Q: What is the target?

A: It is a single-stranded DNA-binding protein from Tumebacillus, or possibly one domain of it. The binder is a nanobody.

Q: Here is the target sequence: MNQTKVQVEGVLLSDPFPYNSFEEGQEIYLAKFCPNEPLKVLEGSHVQELFLHLGLKLPTGLTEGQRVSVVGALTERRMVTRSGKVSRSGVFQIIVEDLQPAKTE

And here is the starting nanobody: QVQLQESGGGLVQPGGSLRLSCAASGSVSSDDYMGWYRQAPGKQREPVAISLTEGRAIYAEPVKGRFTISRDNAQNKVYLQMNSLKPEDTAVYYCWLLDRETGDQSWGQGTQVTVSS

Modelled complex:
């Protein structure tokens, strides 16, 4: 309910890839993303890298190195093992609502 | 932490077959995804086939029915059997691994597959 909406530009650090968190039930697509400026994720905490949650279908036209403008909901992403144990904390994502190419120079 | 080594690429005529192999070493778990991406000249890299856990796999639409991915968890290897090859399949094929506990990706150096008369 209390989701933080963001609009940020940056660069993809990976191609889209499938991922299954055992909690989600089916594969989603993620990509790694580096915003132009460190993105505030918590009071006093910023990140230079986070995931984009691209939905349930393989997106077309996205590749590592591409600059994009992203609008979406910033949330923490739990990285878990098969048993449901948290394998990595402090990992963040933007659940993408809109993604557009950004101008490159 | 994870090193991937591909083999099996080469030149083949249209309609032919090739089998790619990839050996993973380092910190590899049977829960990790392994698979293959490819990049043709002038094109974006794209997923081809990904071995998920428990026998499930994802295939790109252009290769369905022609390519088969398989995995040997005991040896940390993944294989791509490519049948009915077409010139459109010409690309550098990269082995890929996703550490499912960390979300970290690893890539091989790539192996060239050329399908030409």
């Amino acid at each position: 309910m209390n989701q933080t909406k963001v609009q940020v530009e940056g660069v993809l650090l990976s191609d889209p890839f499938p991922y299954n968190s055992f909690e989600e039930g089916q594969e989603i697509y993620l990509a790694k993303f580096c915003p132009n400026e460190p993105l505030k994720v918590l009071e006093g905490s910023h990140v230079q890298e986070l995931f984009l949650h691209l939905g349930l279908k393989l997106p077309t036209g996205l590749t590592e190195g591409q600059r994009v403008s992203v609008v979406g909901a910033l949330t923490e992403r739990r990285m878990v093992t098969r048993s449901g144990k948290v394998s990595r904390s402090g990992v963040f994502q933007i659940i993408v609502e809109d993604l557009q190419p950004a101008k490159t120079e | 932490q994870v090193q991937l080594q591909e083999s099996g690429g080469g030149l083949v005529q249209p309609g032919g077959s090739l089998r790619l192999s990839c050996a993973a070493s380092g910190s590899v778990s049977s829960d990790d995804y392994m698979g293959w991406y490819r990049q043709a000249p002038g094109k974006q890299r794209e997923p081809v086939a990904i071995s998920l856990t428990e026998g499930r796999a994802i295939y790109a639409e252009p290769v369905k029915g022609r390519f088969t991915i398989s995995r040997d968890n005991a040896q940390n290897k993944v294989y791509l059997q490519m049948n009915s090859l077409k010139p459109e399949d010409t690309a550098v094929y990269y082995c890929w691994l996703l550490d499912r506990e960390t979300g970290d990706q690893s890539w091989g150096q790539g192996t060239q597959v050329t399908v030409s008369s």

Where do they meet?

A: With each chain numbered sequentially, rather than by an antibody scheme, the site centers on the target strand bearing F17, P18 and Y19. It extends to D15, E27 and the loop around R82, and the nanobody engages it through its framework and all three CDRs. Every structure and binding effect here comes from computation, not from an experiment.

Q: Taking that nanobody as the baseline, what does I58P/L98F do?

A: It gives a large predicted loss. In the baseline, CDR2's I58 rests on target P18, and CDR3's L98 on target F17 and Y19. Proline may distort the backbone and phenylalanine may crowd the aromatic rings, but the variant has no reliable pose to check.

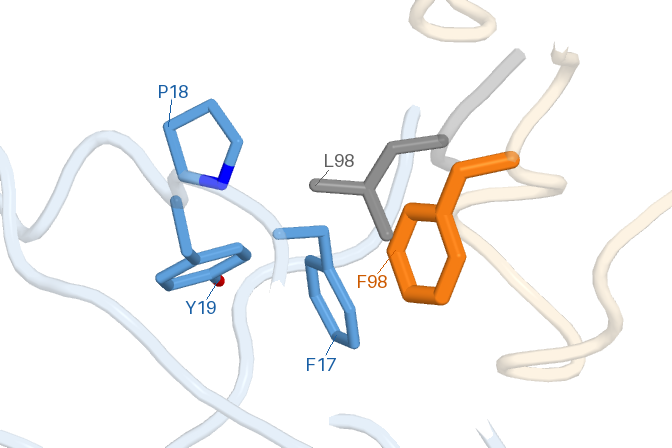
L98F is shown near target F17, P18 and Y19, with the old side chain gray, the new one orange and target residues blue. In every panel, a dashed line is a polar contact in that particular model; the text counts only contacts that most of the models share.

Q: And R56L/G103K?

A: The pair is computed to be strongly unfavorable. Leucine cannot keep the salt bridge from CDR2's R56 to target E27. Lysine brings charge to CDR3 where glycine grazes target F17, F51 and M79, a hydrophobic patch. Either could matter, as the new pose is uncertain.

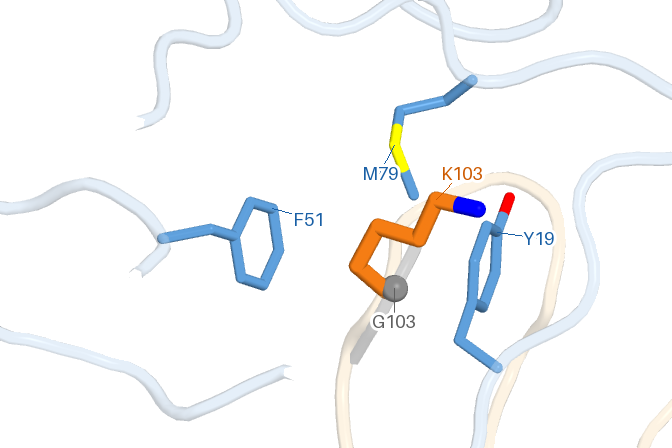
G103K is overlaid on the baseline pose beside target Y19, F51 and M79.

Q: What about L98F/T102N?

A: This design is inferior by the score. It alters the contact with target F17 and Y19 again, along with a CDR3 threonine whose backbone hydrogen-bonds to target R88. No dependable pose emerges to explain the result.

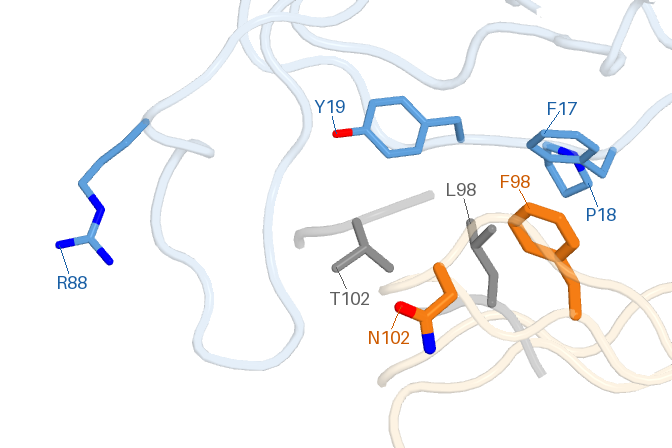
L98F/T102N is shown with target F17, P18, Y19 and R88.

Q: How does L52K/E101W fare?

A: It is expected to hurt badly. CDR2's L52 lies against target E27, while CDR3's E101 touches target T81 and bonds through its backbone to S87. Lysine might in principle pair with E27, but the variant cannot be placed with confidence.

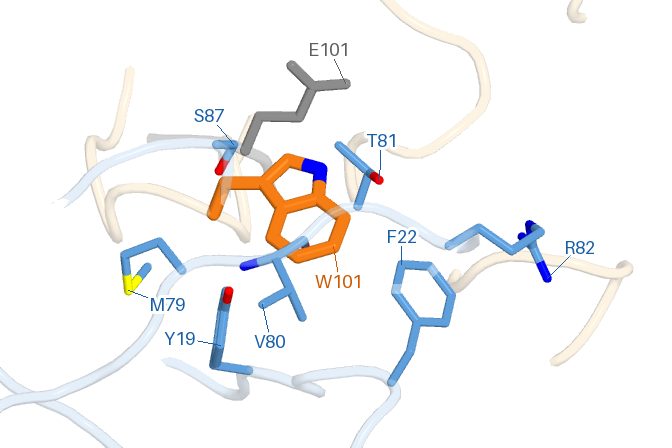
E101W is overlaid on the baseline pose near target M79, T81, R82 and S87.

Q: What happens with R100Q/E101D?

A: The predicted loss is large. CDR3's R100 hydrogen-bonds with target Y19 and N20 and leans on F22. Shortening it and its neighbor may disturb that arrangement, though the new contacts are unknown.

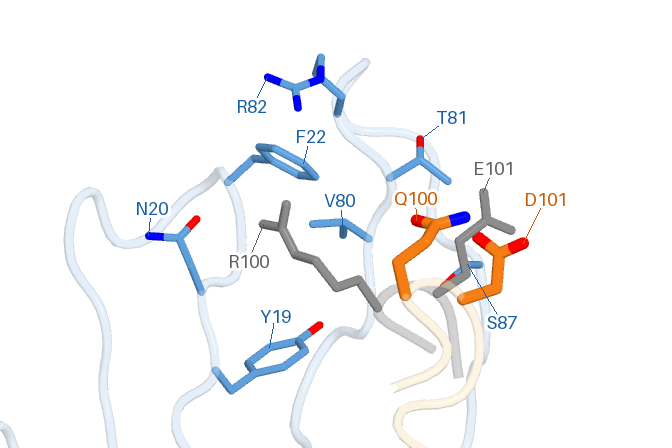
R100Q/E101D is overlaid on the baseline pose near target Y19, N20, F22 and T81.

Q: And E54Q/I58F/L98I?

A: The combination is far inferior by the score. CDR2's E54 only brushes target R82, whereas the other substitutions reshape side chains lying on target F17, P18 and Y19. Staying hydrophobic may not be enough there, but without a trustworthy pose the cause is open.

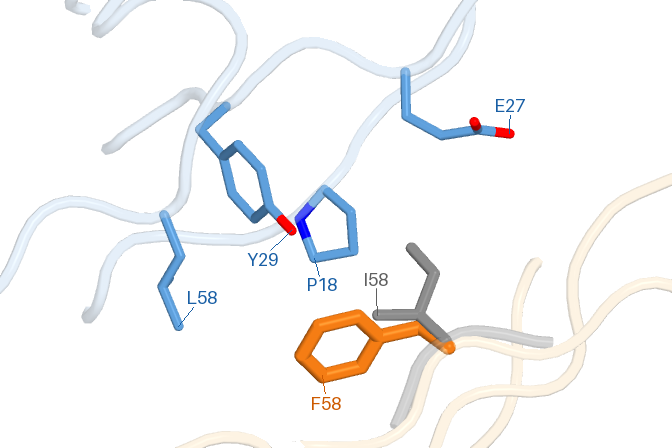
I58F is overlaid on the baseline pose among target P18, E27, Y29 and L58.

Q: What does D31S/L98I/T102G do?

A: It is computed to be unfavorable. In CDR1, serine replaces a salt bridge to target R82 with a hydrogen bond to its backbone, while binder D32 and D99 take up the charge. I98 keeps target F17 but loses Y19, and the backbone at 102 switches from target R88 to K32. Binder R100 loses its hydrogen bonds and R45 its bridge to target E64, which may outweigh the new contacts.

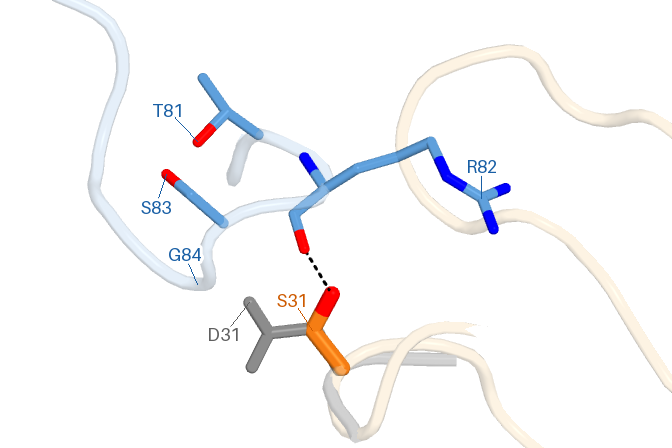
D31S is shown near target T81, R82 and S83, with the old binder overlaid on the new pose.

Q: How about R100I/Q105F?

A: These substitutions are expected to hurt considerably. Isoleucine lacks arginine's side-chain hydrogen bond donors for target N20, and phenylalanine adds bulk where CDR3's Q105 meets target F17. The modelled pose is too uncertain to separate these effects.

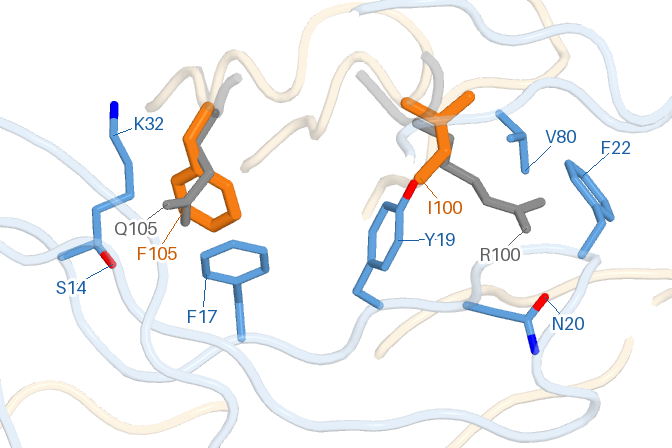
R100I/Q105F is overlaid on the baseline pose near target F17, Y19, N20 and F22.

Q: And R100D/G103W?

A: This is a predicted gain, and it becomes the baseline. Position 100 leaves target Y19, N20 and F22 to lie against T81 and R82, hydrogen-bonding to the R82 backbone. Tryptophan covers target F17, F51 and M79, which glycine hardly reached. Binder D32, Y33 and T53 also gain contacts with R82, although some others go, including binder R45's bridge to target E64. Burying the hydrophobic patch and putting an acid near a basic loop are both plausible benefits, and neither is isolated.

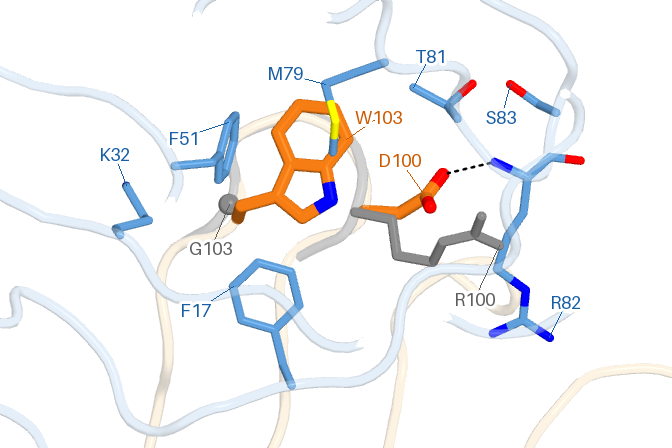
R100D/G103W is shown with target F17, F51, M79, T81 and R82, with the old binder overlaid on the new pose.

Q: From that baseline, what does L52V/D104Y do?

A: It is inferior by the score. Valine gives up leucine's contacts with target P18 and E27, and its backbone bonds to R82. In CDR3, D104 now has a salt bridge to target K32, which tyrosine trades for packing on K32 and E49 and a hydrogen bond to E49. Losing the charge pair may be the cost.

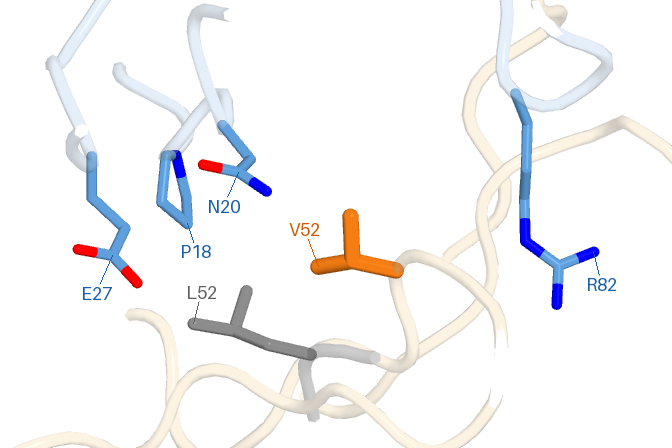
L52V is shown near target P18, N20, E27 and R82.

Q: What about L52K/T53R/L98T?

A: The result is a predicted loss. K52 comes away from target P18 and E27 and only skims N20. CDR2's R53 drops threonine's contact with target R82, perhaps through charge repulsion. The smaller, polar T98 scarcely reaches target F17, so all three positions lose packing.

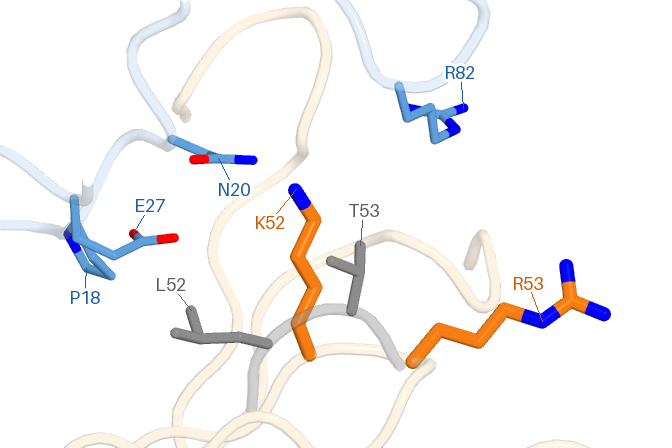
L52K/T53R is shown with target P18, N20, E27 and R82.

Q: And D31Y/Y59T/E101D?

A: This set is computed to be favorable and is carried forward. Y31 retains the backbone bond and packing with target R82 and extends onto S83. D101 forms a salt bridge with target K85, which glutamate only grazed. CDR2 position 59 has no lasting target contact either way. Binder W103 gains a backbone bond to target K32 but leaves F51. A closer fit to the basic loop may explain the gain, though no substitution can be credited alone.

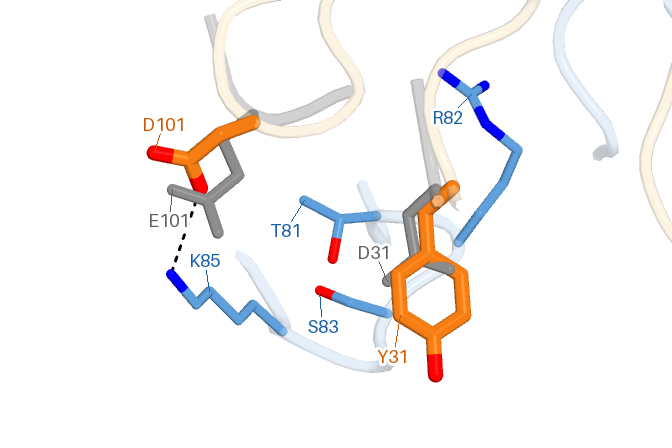
D31Y/E101D is shown beside target T81, R82, S83 and K85.

Q: How does L52V/T102D fare on top of that?

A: It is expected to help, and becomes the new baseline. V52 again exchanges packing on target E27 for a backbone bond to R82. D102 keeps threonine's backbone bond to target K32, and its charge may suit that lysine, although no salt bridge appears. L52V thus features in both a loss and a gain. That casts suspicion on D104Y in the earlier design, but the baselines differ.

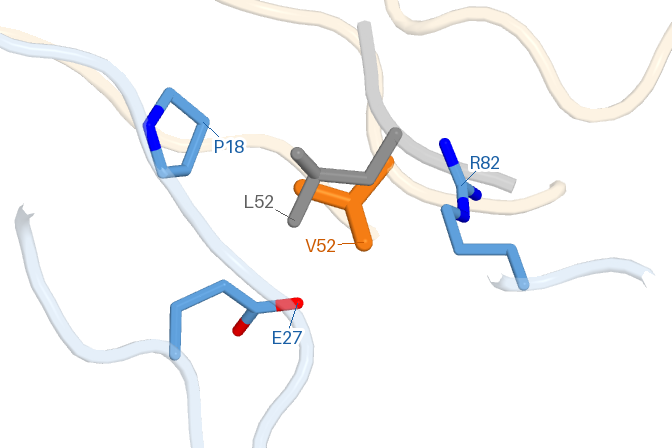
L52V is shown with target P18, E27 and R82.

Q: What does I50V/R56Y do?

A: It brings a large predicted loss. CDR2's V50 still touches target P18, but Y56 offers target E27 a hydrogen bond in place of a salt bridge. Binder Y33 also loses its hold on target P18 and N20, and binder R71 comes close to the like-charged target R82. Weaker anchoring by CDR2 may let the interface shift.

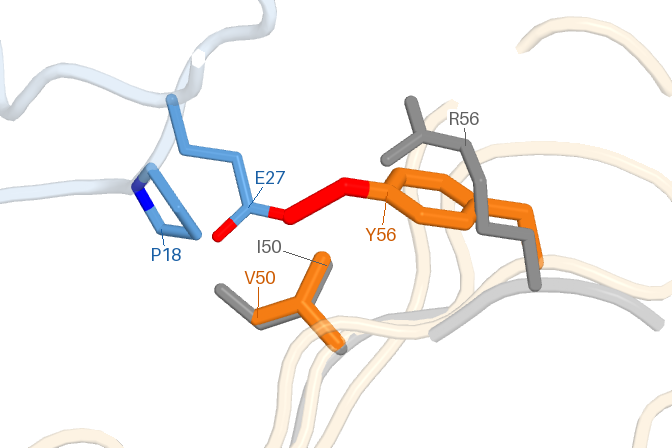
I50V/R56Y is shown near target P18 and E27, with the old binder overlaid on the new pose.

Q: And L98V/D100T?

A: This pair is computed to be highly unfavorable. The shorter V98 barely reaches target F17. T100 keeps packing and a backbone bond with target R82, but loses aspartate's contact with T81 and hydrogen bonds to S83. Binder Y31 loosens from that loop too, suggesting that both the strand and the loop are held less well.

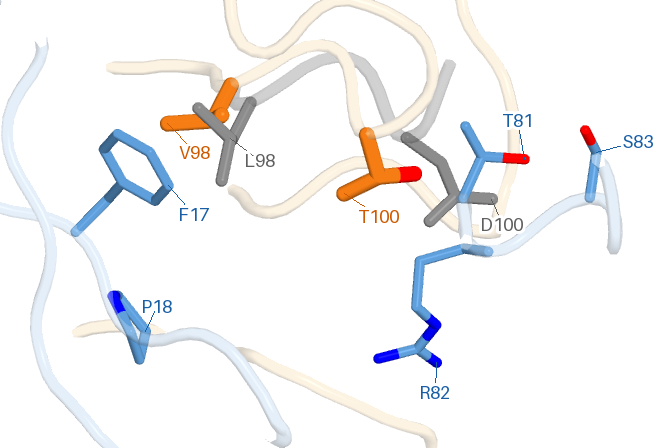
L98V/D100T is shown with target F17, P18, T81, R82 and S83.

Q: What about Y33H/D102S?

A: It is much inferior by the score. In CDR1, histidine still lies on target P18 and R82 and hydrogen-bonds to both, but lacks tyrosine's bond to the N20 backbone. S102 keeps the backbone bond to target K32 without the negative charge. Binder Q105 gains bonds to target D15 and E64, while binder W96 leaves target P18 and binder Q44 loses its bonds to target T63 and Q66. New hydrogen bonds apparently do not make up for what is displaced.

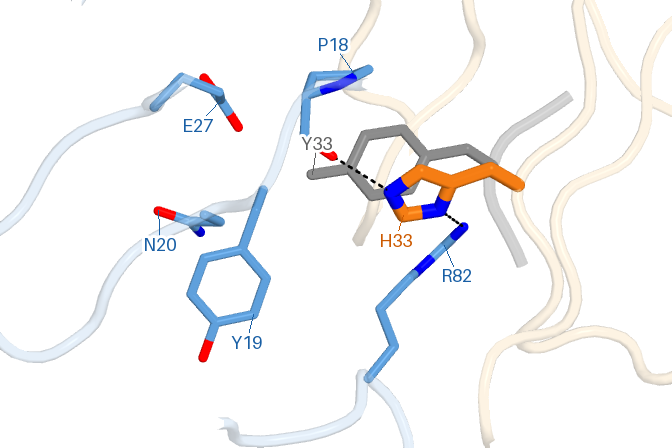
Y33H is shown among target P18, Y19, N20, E27 and R82.

Q: Which design is best overall?

A: The one carrying D31Y/L52V/Y59T/R100D/E101D/T102D/G103W. It is far superior to the start by the score, with a confidently predicted interface. Its sequence is: QVQLQESGGGLVQPGGSLRLSCAASGSVSSYDYMGWYRQAPGKQREPVAISVTEGRAITAEPVKGRFTISRDNAQNKVYLQMNSLKPEDTAVYYCWLLDDDDWDQSWGQGTQVTVSS

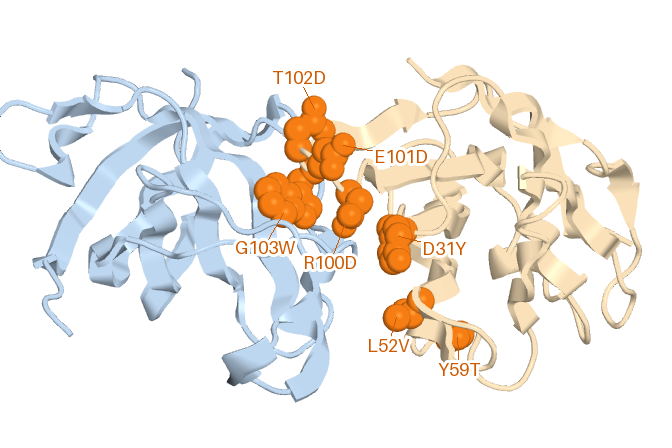
The whole final complex is shown with the target pale blue, the binder pale orange and side chains that differ from the start as orange spheres.

Q: So what does this target want from a binder?

A: The predictions favor hydrophobic cover for target F17, P18, Y19 and M79, supplied by binder I50, I58, W96, L98 and a large aromatic at 103. They favor tyrosines at binder 31 and 33 against target R82, with Y33 also reaching the N20 backbone.

They also favor an acidic CDR3: D100 hydrogen-bonding to the target's R82 and S83, D101 pairing with K85, and D102 and D104 beside K32. Binder R45 and R56 answer the acidic target D15 and E27, while framework Y37, Q44, P47 and W107 hold the flank around target D15, L58 and T63.

The predictions argue against replacing binder L98, removing the charge at 56, 100 or 104, shrinking Y33, or adding positive charge at 52, 53 or 103. Since substitutions always come in groups here, each of these single-position preferences is an inference.